# Side-chain substitutions in a minibinder against a DUF3783 protein

The target is a DUF3783 domain-containing protein from an unclassified Bacteroides.

Target sequence: MKEVLLYNLNNEKGKRIREVCASLSVSCRDITPADYLETIGALAGIVGYPRRHTPAGPAFGEEMMIFCDFNSDDIYNFLSRSKAAGIAPVHLKAALTPHNVQWNSLQIREELLKEHAAMNGGSAK

Starting binder sequence: NSIESMLDIFDDDELLLLYQIFSVNSGTKEEARKLVKALEERAEKEDNEVYQKVAEKIKEKYGID

Modelled complex:
């Protein structure tokens, strides 16, 4: 099932993003610190990745999105509609992959921050 | 959706997302060659290292010289 996991977007910007998801018939939901230590596979409801009922993970400030079961056309459609609607970019974006399905939200965030630092010549900000 | 259309809207962090998605969707070697060509042409034109880095990752995955 195509779904977008939303982090730190329980606000007006997130409402706009959820409207884009609805226009594309894509599910979306907000992930809170209570779920940060669950695997992304568990959060996405993938067979073989049961919820482990982990304790809450530490909160973080960055907006983030994780695209589950998206192909390249799905990403293009989502991004083009978001940009057309004037929604400011969410800089931490990842696709769920066989490599990261066992990761939790904090591990995804760390990897994205590392990739952003490397891409920008070592300056994330 | 053409490769050029995707590249026209993607910023640097979205180029990394493009690689992740392409890898998941098991694109063909032919599709990978087209994407690499487009990325390398933009890397040269725009002097943007991210295009070249993404192109190299795809070349490694699909065995493209």
């Amino acid at each position: 099932m195509k779904e977008v996991l939303l982090y730190n977007l329980n606000n007006e910007k997130g409402k706009r993003i959820r409207e884009v998801c609805a226009s594309l018939s894509v599910s979306c939901r907000d992930i809170t610190p209570a779920d940060y230590l669950e695997t992304i596979g568990a959060l996405a409801g993938i067979v073989g990745y049961p919820r482990r009922h982990t304790p809450a993970g530490p909160a973080f400030g960055e907006e983030m999105m994780i695209f589950c079961d998206f192909n390249s056309d799905d990403i293009y459609n989502f991004l083009s509609r978001s940009k057309a609607a004037g929604i400011a970019p969410v800089h931490l974006k990842a696709a769920l992959t066989p490599h990261n399905v066992q990761w939790n939200s904090l591990q995804i965030r760390e990897e994205l921050l590392k990739e952003h630092a490397a891409m920008n010549g070592g300056s994330a900000k | 959706n053409s490769i050029e259309s995707m590249l026209d809207i993607f910023d640097d962090d979205e180029l990394l997302l493009l690689y992740q998605i392409f890898s998941v969707n098991s694109g063909t070697k032919e599709e990978a060659r087209k994407l690499v060509k487009a990325l390398e042409e933009r890397a040269e034109k725009e002097d943007n290292e991210v295009y070249q880095k993404v192109a190299e990752k795809i070349k490694e995955k699909y065995g493209i010289d």

Every structure and every effect on binding described here comes from computation, and none from experiment.

## 1. Position 12

Substituting D to L at position 12, in the binder's second helix, reduces predicted target engagement. The substitution trades a negative charge for a hydrophobic branch, but neither sequence docks convincingly, so no contact explains the difference. The starting sequence remains the working design, the best so far and the basis for the next substitution.

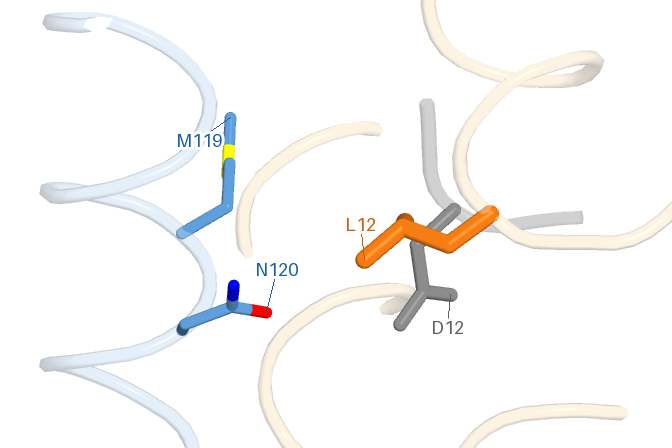
D to L at position 12 with target M119 and N120, the old side chain in gray, the new in orange and target residues in blue. Only one of the repeated predictions is pictured each time, with dashes for its possible hydrogen bonds; the description keeps to bonds found in a majority of the models.

## 2. Positions 14 and 17

E to D at position 14 and L to R at position 17 together hurt predicted binding. Both lie in helix 2, where one shortens an acid and the other replaces a hydrocarbon with a positive charge. The placement on the target is still uncertain and the effects cannot be separated. Neither is kept.

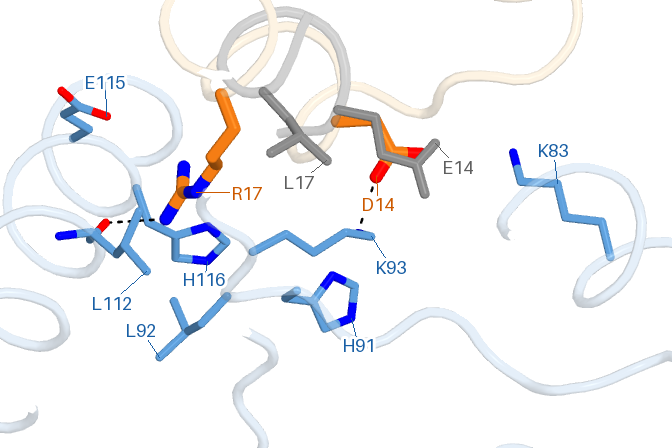
E to D at position 14 and L to R at position 17, with target residues including K83, H91, K93 and H116.

## 3. Positions 5 and 53

With S to E at position 5 and K to I at position 53, the binder is expected to bind more strongly than the working design. A defined binding mode now appears, in which E5, in helix 1, rests against target Y76. I53, in helix 4, has no persistent target contact. Both new residues suit helices and may steady the fold, although neither can be credited alone. Both enter the working design.

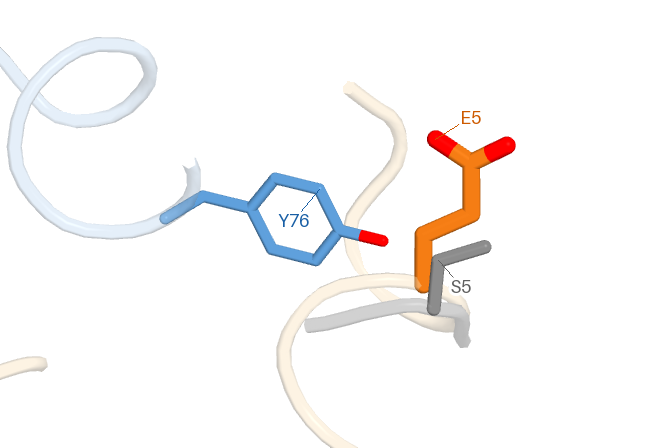
S to E at position 5, with target Y76.

## 4. Positions 11, 12 and 14

Combining D to N at position 11, D to L at position 12 and E to D at position 14 sharply reduces predicted engagement. In the working design, the binder's loop residue D11 forms a salt bridge with target K83, and D12 grazes target M119. Binder E14 lies against target L79 and K93 and pairs with the charges of K83 and K93.

The variant has no reliable placement. Removing two acids and shortening another may weaken attraction to these lysines, but the individual effects are unresolved, and the set is discarded.

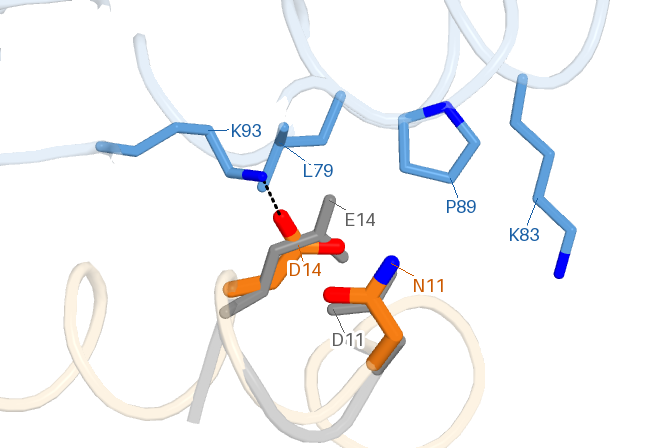
D to N at position 11 and E to D at position 14, with target L79, K83, P89 and K93.

## 5. Positions 16, 17 and 21

L to Q at position 16, L to V at position 17 and I to Y at position 21 badly hurt modelled binding. All three alter hydrophobic contacts of helix 2: L16 meets target M119, L17 nestles among target F67, I75, K93, A94 and A95, and I21 covers target S72 and I75.

The defined binding mode disappears. Valine may underfill the site of L17, or tyrosine may crowd that of I21, but the design cannot distinguish these causes. None is retained.

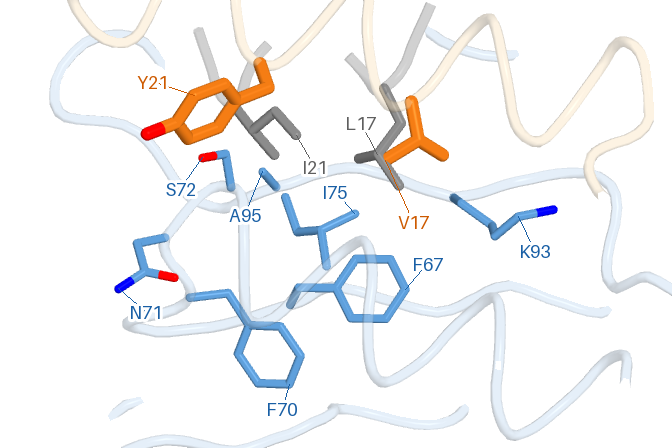
L to V at position 17 and I to Y at position 21, with target residues including F67, S72, I75 and A95.

## 6. Position 24

The variant carrying V to M at position 24 is predicted to bind about as strongly as the working design. V24, late in helix 2, touches T97 in a target loop, and the longer methionine also reaches P98. This added contact apparently contributes little, and valine stays.

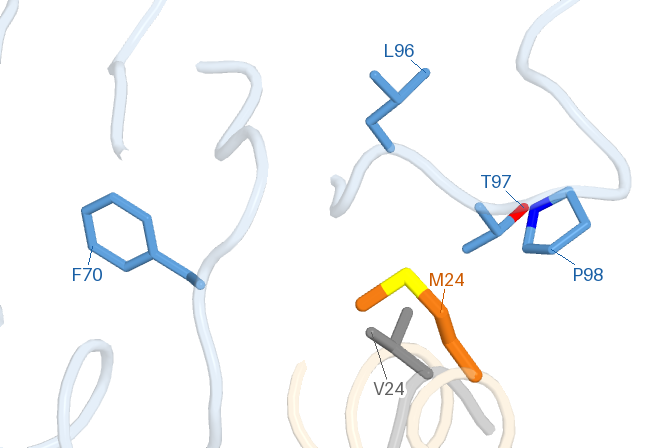
V to M at position 24, with target F70, L96, T97 and P98.

## 7. Positions 21, 25 and 49

Predicted engagement falls with I to W at position 21, N to L at position 25 and E to L at position 49. Beforehand, binder I21 contacts target S72 and I75, loop residue N25 contacts target N71, and E49 in helix 4 skims target G122 and S123. Afterwards the binder cannot be placed with confidence.

Both designs with a large aromatic at position 21 thus lose ground, which suggests limited room there, though each carries other substitutions. The working design is unchanged.

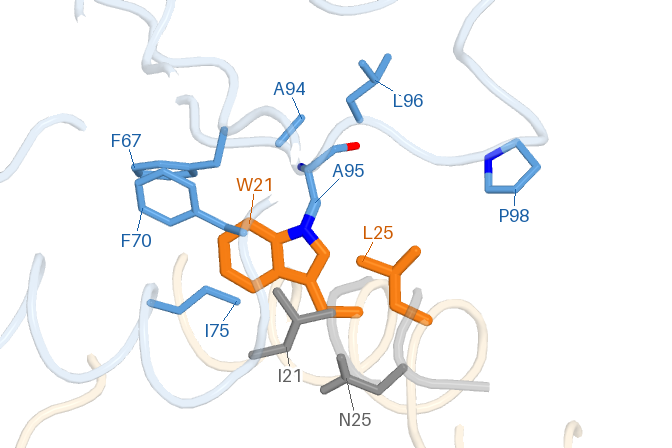
I to W at position 21 and N to L at position 25, with target residues including F67, F70, I75 and P98.

## 8. Positions 12, 14 and 24

D to N at position 12, E to D at position 14 and V to S at position 24 jointly help predicted binding. Binder N12 still only brushes target M119, and S24 still meets target T97. Binder D14 keeps the contact with target L79 and the salt bridge to K93 but no longer pairs with K83, while binder I21 loses target S72.

These contacts do not account for the gain. They do show that the shorter acid at position 14, also present in designs 2 and 4, can be accommodated. All three substitutions are carried forward.

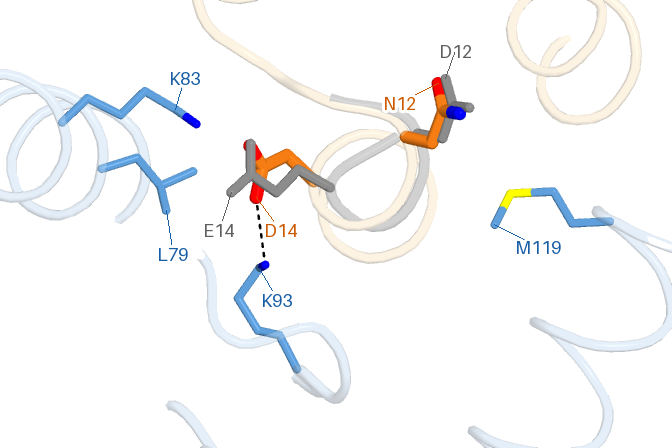
D to N at position 12 and E to D at position 14, with target L79, K83, K93 and M119.

## 9. Position 11

With D to Y at position 11, binding is expected to be weaker than in the working design. D11 by now makes only glancing contact with target P89 and K93. Tyrosine settles against P89, while neighbouring binder F10 loses target Y76. The bulky ring may disturb this short binder loop, and it is not kept.

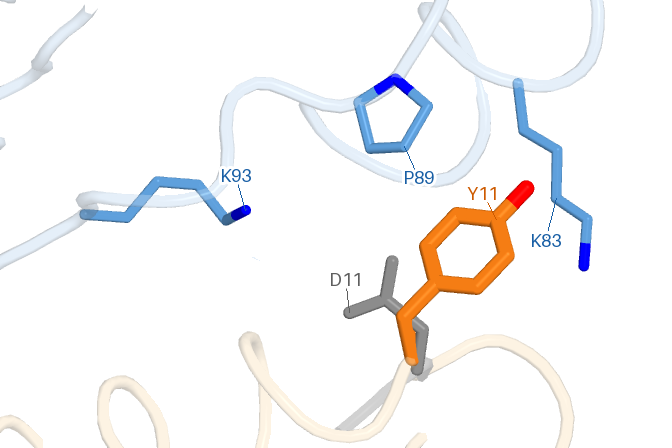
D to Y at position 11, with target K83, P89 and K93.

## 10. Positions 9 and 13

I to A at position 9 with D to R at position 13 reduces computed engagement. I9, in helix 1, spans Y76, L79 and S80 on a target helix, whereas alanine reaches only Y76. D13, in helix 2, hydrogen-bonds to target H91 and H116. Arginine lies against both but keeps only the bond to H91.

Either the reduced hydrophobic cover or the lost hydrogen bond could be responsible. Both original residues stay.

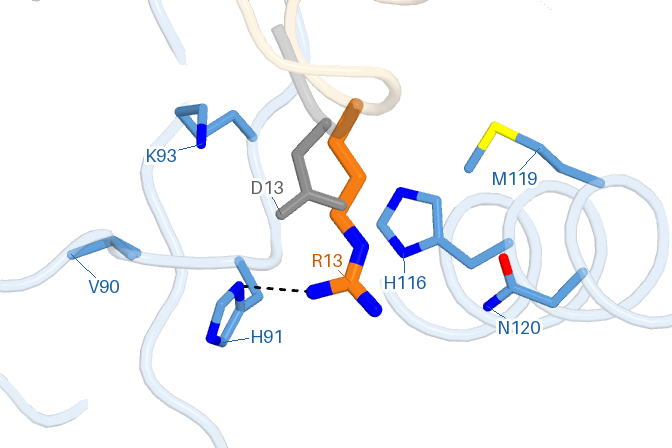
D to R at position 13, with target residues including H91, H116, M119 and N120.

## 11. Position 50

V to I at position 50 neither helps nor hurts predicted binding appreciably. Either side chain extends from helix 4 to target M119, and the extra carbon finds no new partner. The working design keeps valine.

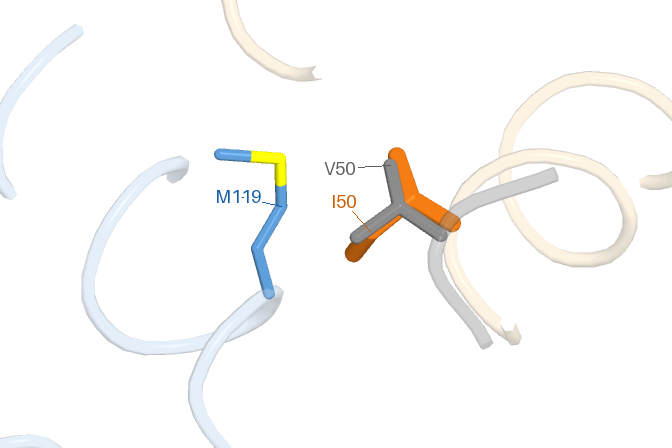
V to I at position 50, with target M119.

## 12. Positions 20 and 49

The variant with Q to L at position 20 and E to M at position 49 roughly matches the working design in predicted binding. Q20, in helix 2, touches A94 on a target strand and hydrogen-bonds to the backbone of A95. Leucine preserves the first contact but cannot form the bond. Binder position 49 exchanges contact with target S123 for a faint one with G122.

The hydrogen bond appears dispensable here, unless the added hydrophobicity offsets its loss. Neither substitution is adopted.

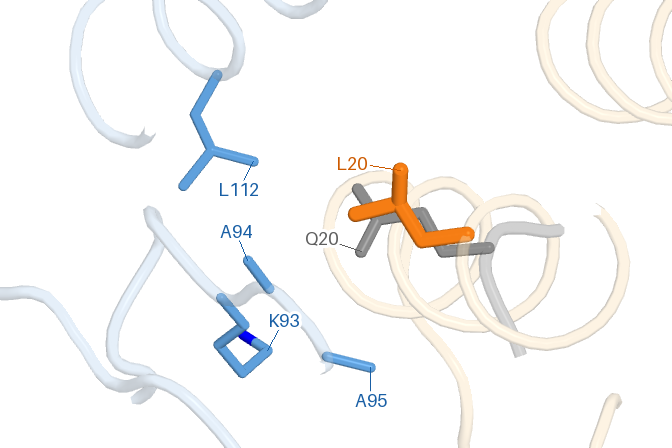
Q to L at position 20, with target K93, A94, A95 and L112.

## 13. Position 10

F to M at position 10 improves predicted engagement. From the loop between helices 1 and 2, phenylalanine contacts target I75, Y76 and L79, while methionine retains only L79. The contacts alone therefore do not explain the improvement, though a flexible chain may let the surrounding helices seat more easily than a rigid ring does. M10 joins the working design.

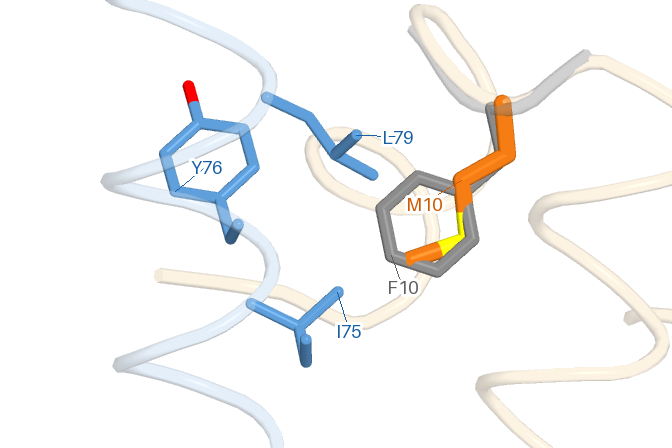
F to M at position 10, with target I75, Y76 and L79.

## 14. Position 11

D to N at position 11, this time on its own, helps modelled binding. Aspartate grazes target P89, and asparagine grazes both P89 and K93, too small a difference to explain the result. With no salt bridge left to lose, a neutral residue of similar size may suit this acidic stretch of the binder.

N11 is retained. Its presence in design 4 shows that the outcome of a combination need not hold for each member in a different sequence.

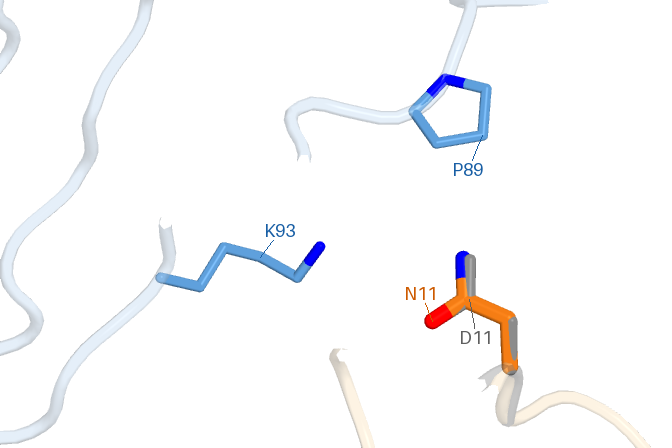
D to N at position 11, with target P89 and K93.

## 15. Positions 16 and 50

With L to A at position 16 and V to A at position 50, the binder is predicted to bind more strongly than the working design. Both positions face target M119, which A16 still contacts and A50 now only skims. New hydrogen bonds link binder N12 to the backbone of target M119, and binder N12 and D13 to target N120.

Smaller side chains plausibly let this target helix approach the polar start of binder helix 2. The two alanines are carried forward, and the gain belongs to the pair.

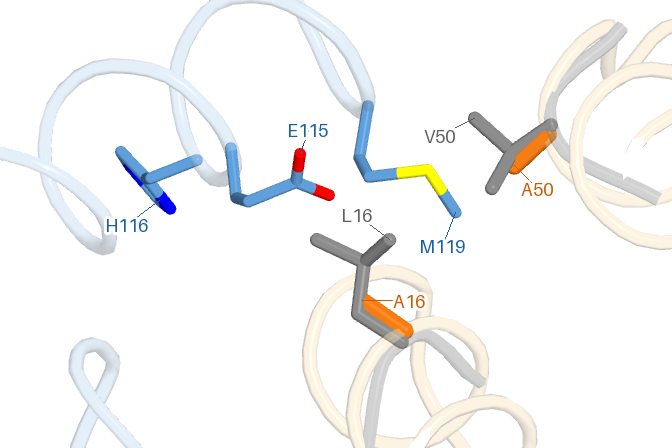
L to A at position 16 and V to A at position 50, with target E115, H116 and M119.

## 16. Positions 2, 45 and 59

S to V at position 2, K to R at position 45 and K to Y at position 59 reduce predicted engagement. These sites, in the binder's opening loop, helix 3 and helix 4 respectively, have no lasting target contact before or after. However, binder N1 loses target Y76 and binder M6 loses target S72, suggesting an indirect shift of helix 1. The set is dropped.

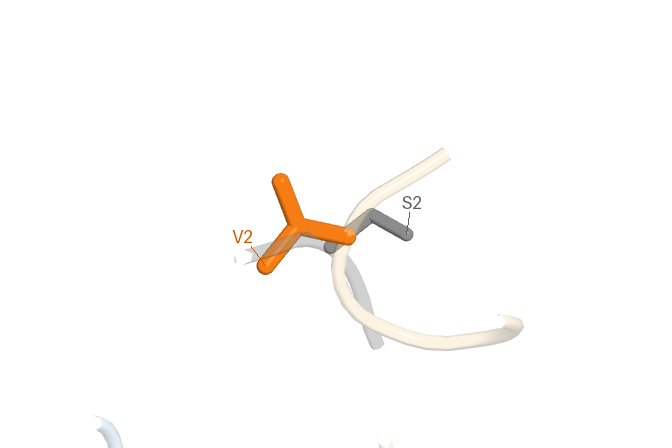
S to V at position 2, with no target residue near enough to be drawn.

## 17. Position 54

V to M at position 54 severely hurts predicted binding. Both residues reach target M119 from helix 4, but with methionine the adjacent binder I53 loses its contact with M119. Binder L18 gains contact with target S72, and binder Q20 and N48 gain hydrogen bonds to target E115 and the A118 backbone, respectively.

The longer side chain probably disrupts the fit around M119, at a cost the new contacts do not repay. V54 stays.

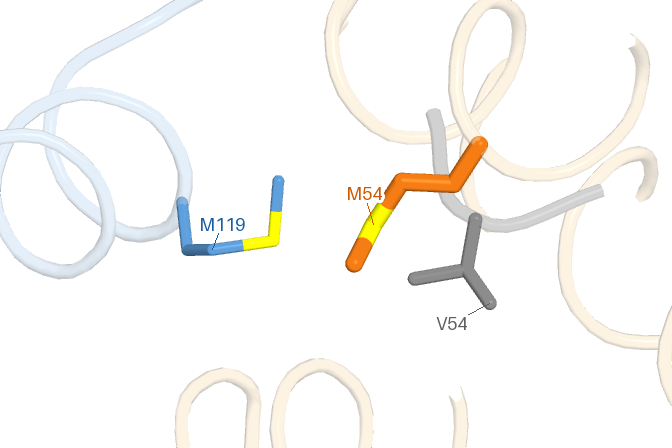
V to M at position 54, with target M119.

## 18. Position 9

The variant with I to D at position 9 is expected to bind much less strongly than the working design. Aspartate touches and hydrogen-bonds to target Y76 and forms a salt bridge with target K83, but gives up isoleucine's contacts with L79 and S80. Elsewhere, binder Q20 bonds to target E115 and binder M6 loses target S72.

As with alanine in design 10, the loss of hydrophobic cover is a likely cost, compounded here by a charge that is hard to bury. Isoleucine is kept.

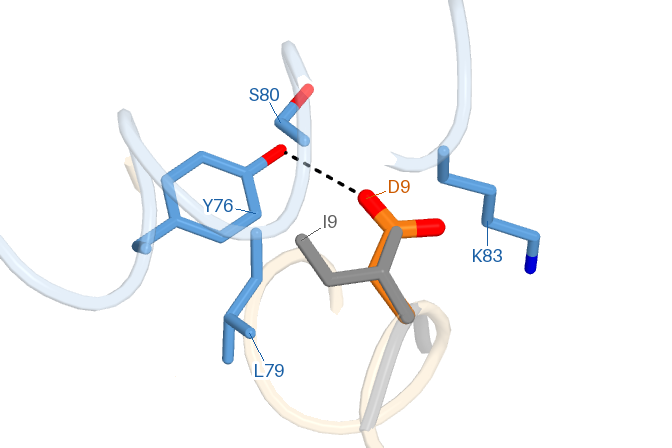
I to D at position 9, with target Y76, L79, S80 and K83.

## 19. Positions 45 and 60

K to R at position 45 and E to K at position 60 leave predicted engagement comparable to that of the working design. Neither site, in helices 3 and 4, holds a steady target contact in either sequence. Binder N25 gains a hydrogen bond to the target F70 backbone, and binder K57 a salt bridge to target E115, without evident benefit. Neither substitution is adopted.

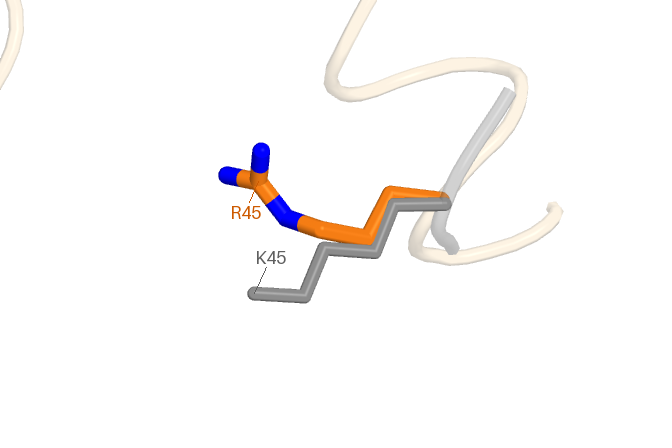
K to R at position 45, with no target residue near enough to be drawn.

## The resulting binder

Design 15 is the best overall, with a confidently modelled interface and far better predicted binding than the start. It carries E5, M10, N11, N12, D14, A16, S24, A50 and I53.

Final binder sequence: NSIEEMLDIMNNDDLALLYQIFSSNSGTKEEARKLVKALEERAEKEDNEAYQIVAEKIKEKYGID

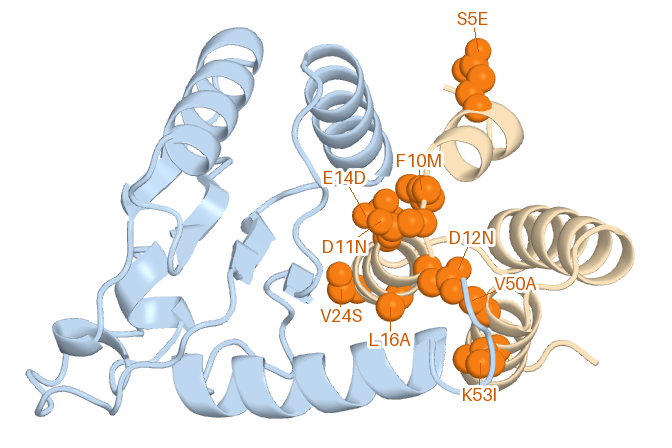
The whole final complex, with the target in pale blue, the binder in pale orange and side chains that differ from the start as orange spheres.

## What the target wants from a binder

The predictions favor a hydrophobic centre of moderate bulk. Binder I9 covers target Y76, L79 and S80, flanked by N1, E5 and M6 on Y76 and by a flexible M10 on L79. Binder L17 fills the site formed by target F67, I75 and the K93 to A95 strand, and I21 adjoins it against F70, N71, I75 and A95. The evidence for I9 is direct, whereas that for L17 and I21 comes from combined substitutions.

Beside this centre, the predictions favor short polar residues. Binder D13 bonds to target H91, H116 and N120, D14 pairs with target K93, and N12 bonds to the target M119 backbone and N120. Asparagine also suits binder position 11. Around target M119, the preferred arrangement is alanine at binder positions 16 and 50, with I53 and V54 providing compact hydrophobic contact.

The clearest things to avoid are an acid at binder position 9, methionine at 54 and tyrosine at 11. Large aromatics at 21, arginine at 13 or 17, valine at 17 and leucine at 12 are also suspect, while positions 20, 24 and 49 appear more tolerant. Added hydrogen bonds and salt bridges bring no predicted gain in these designs when they come at the expense of hydrophobic fit.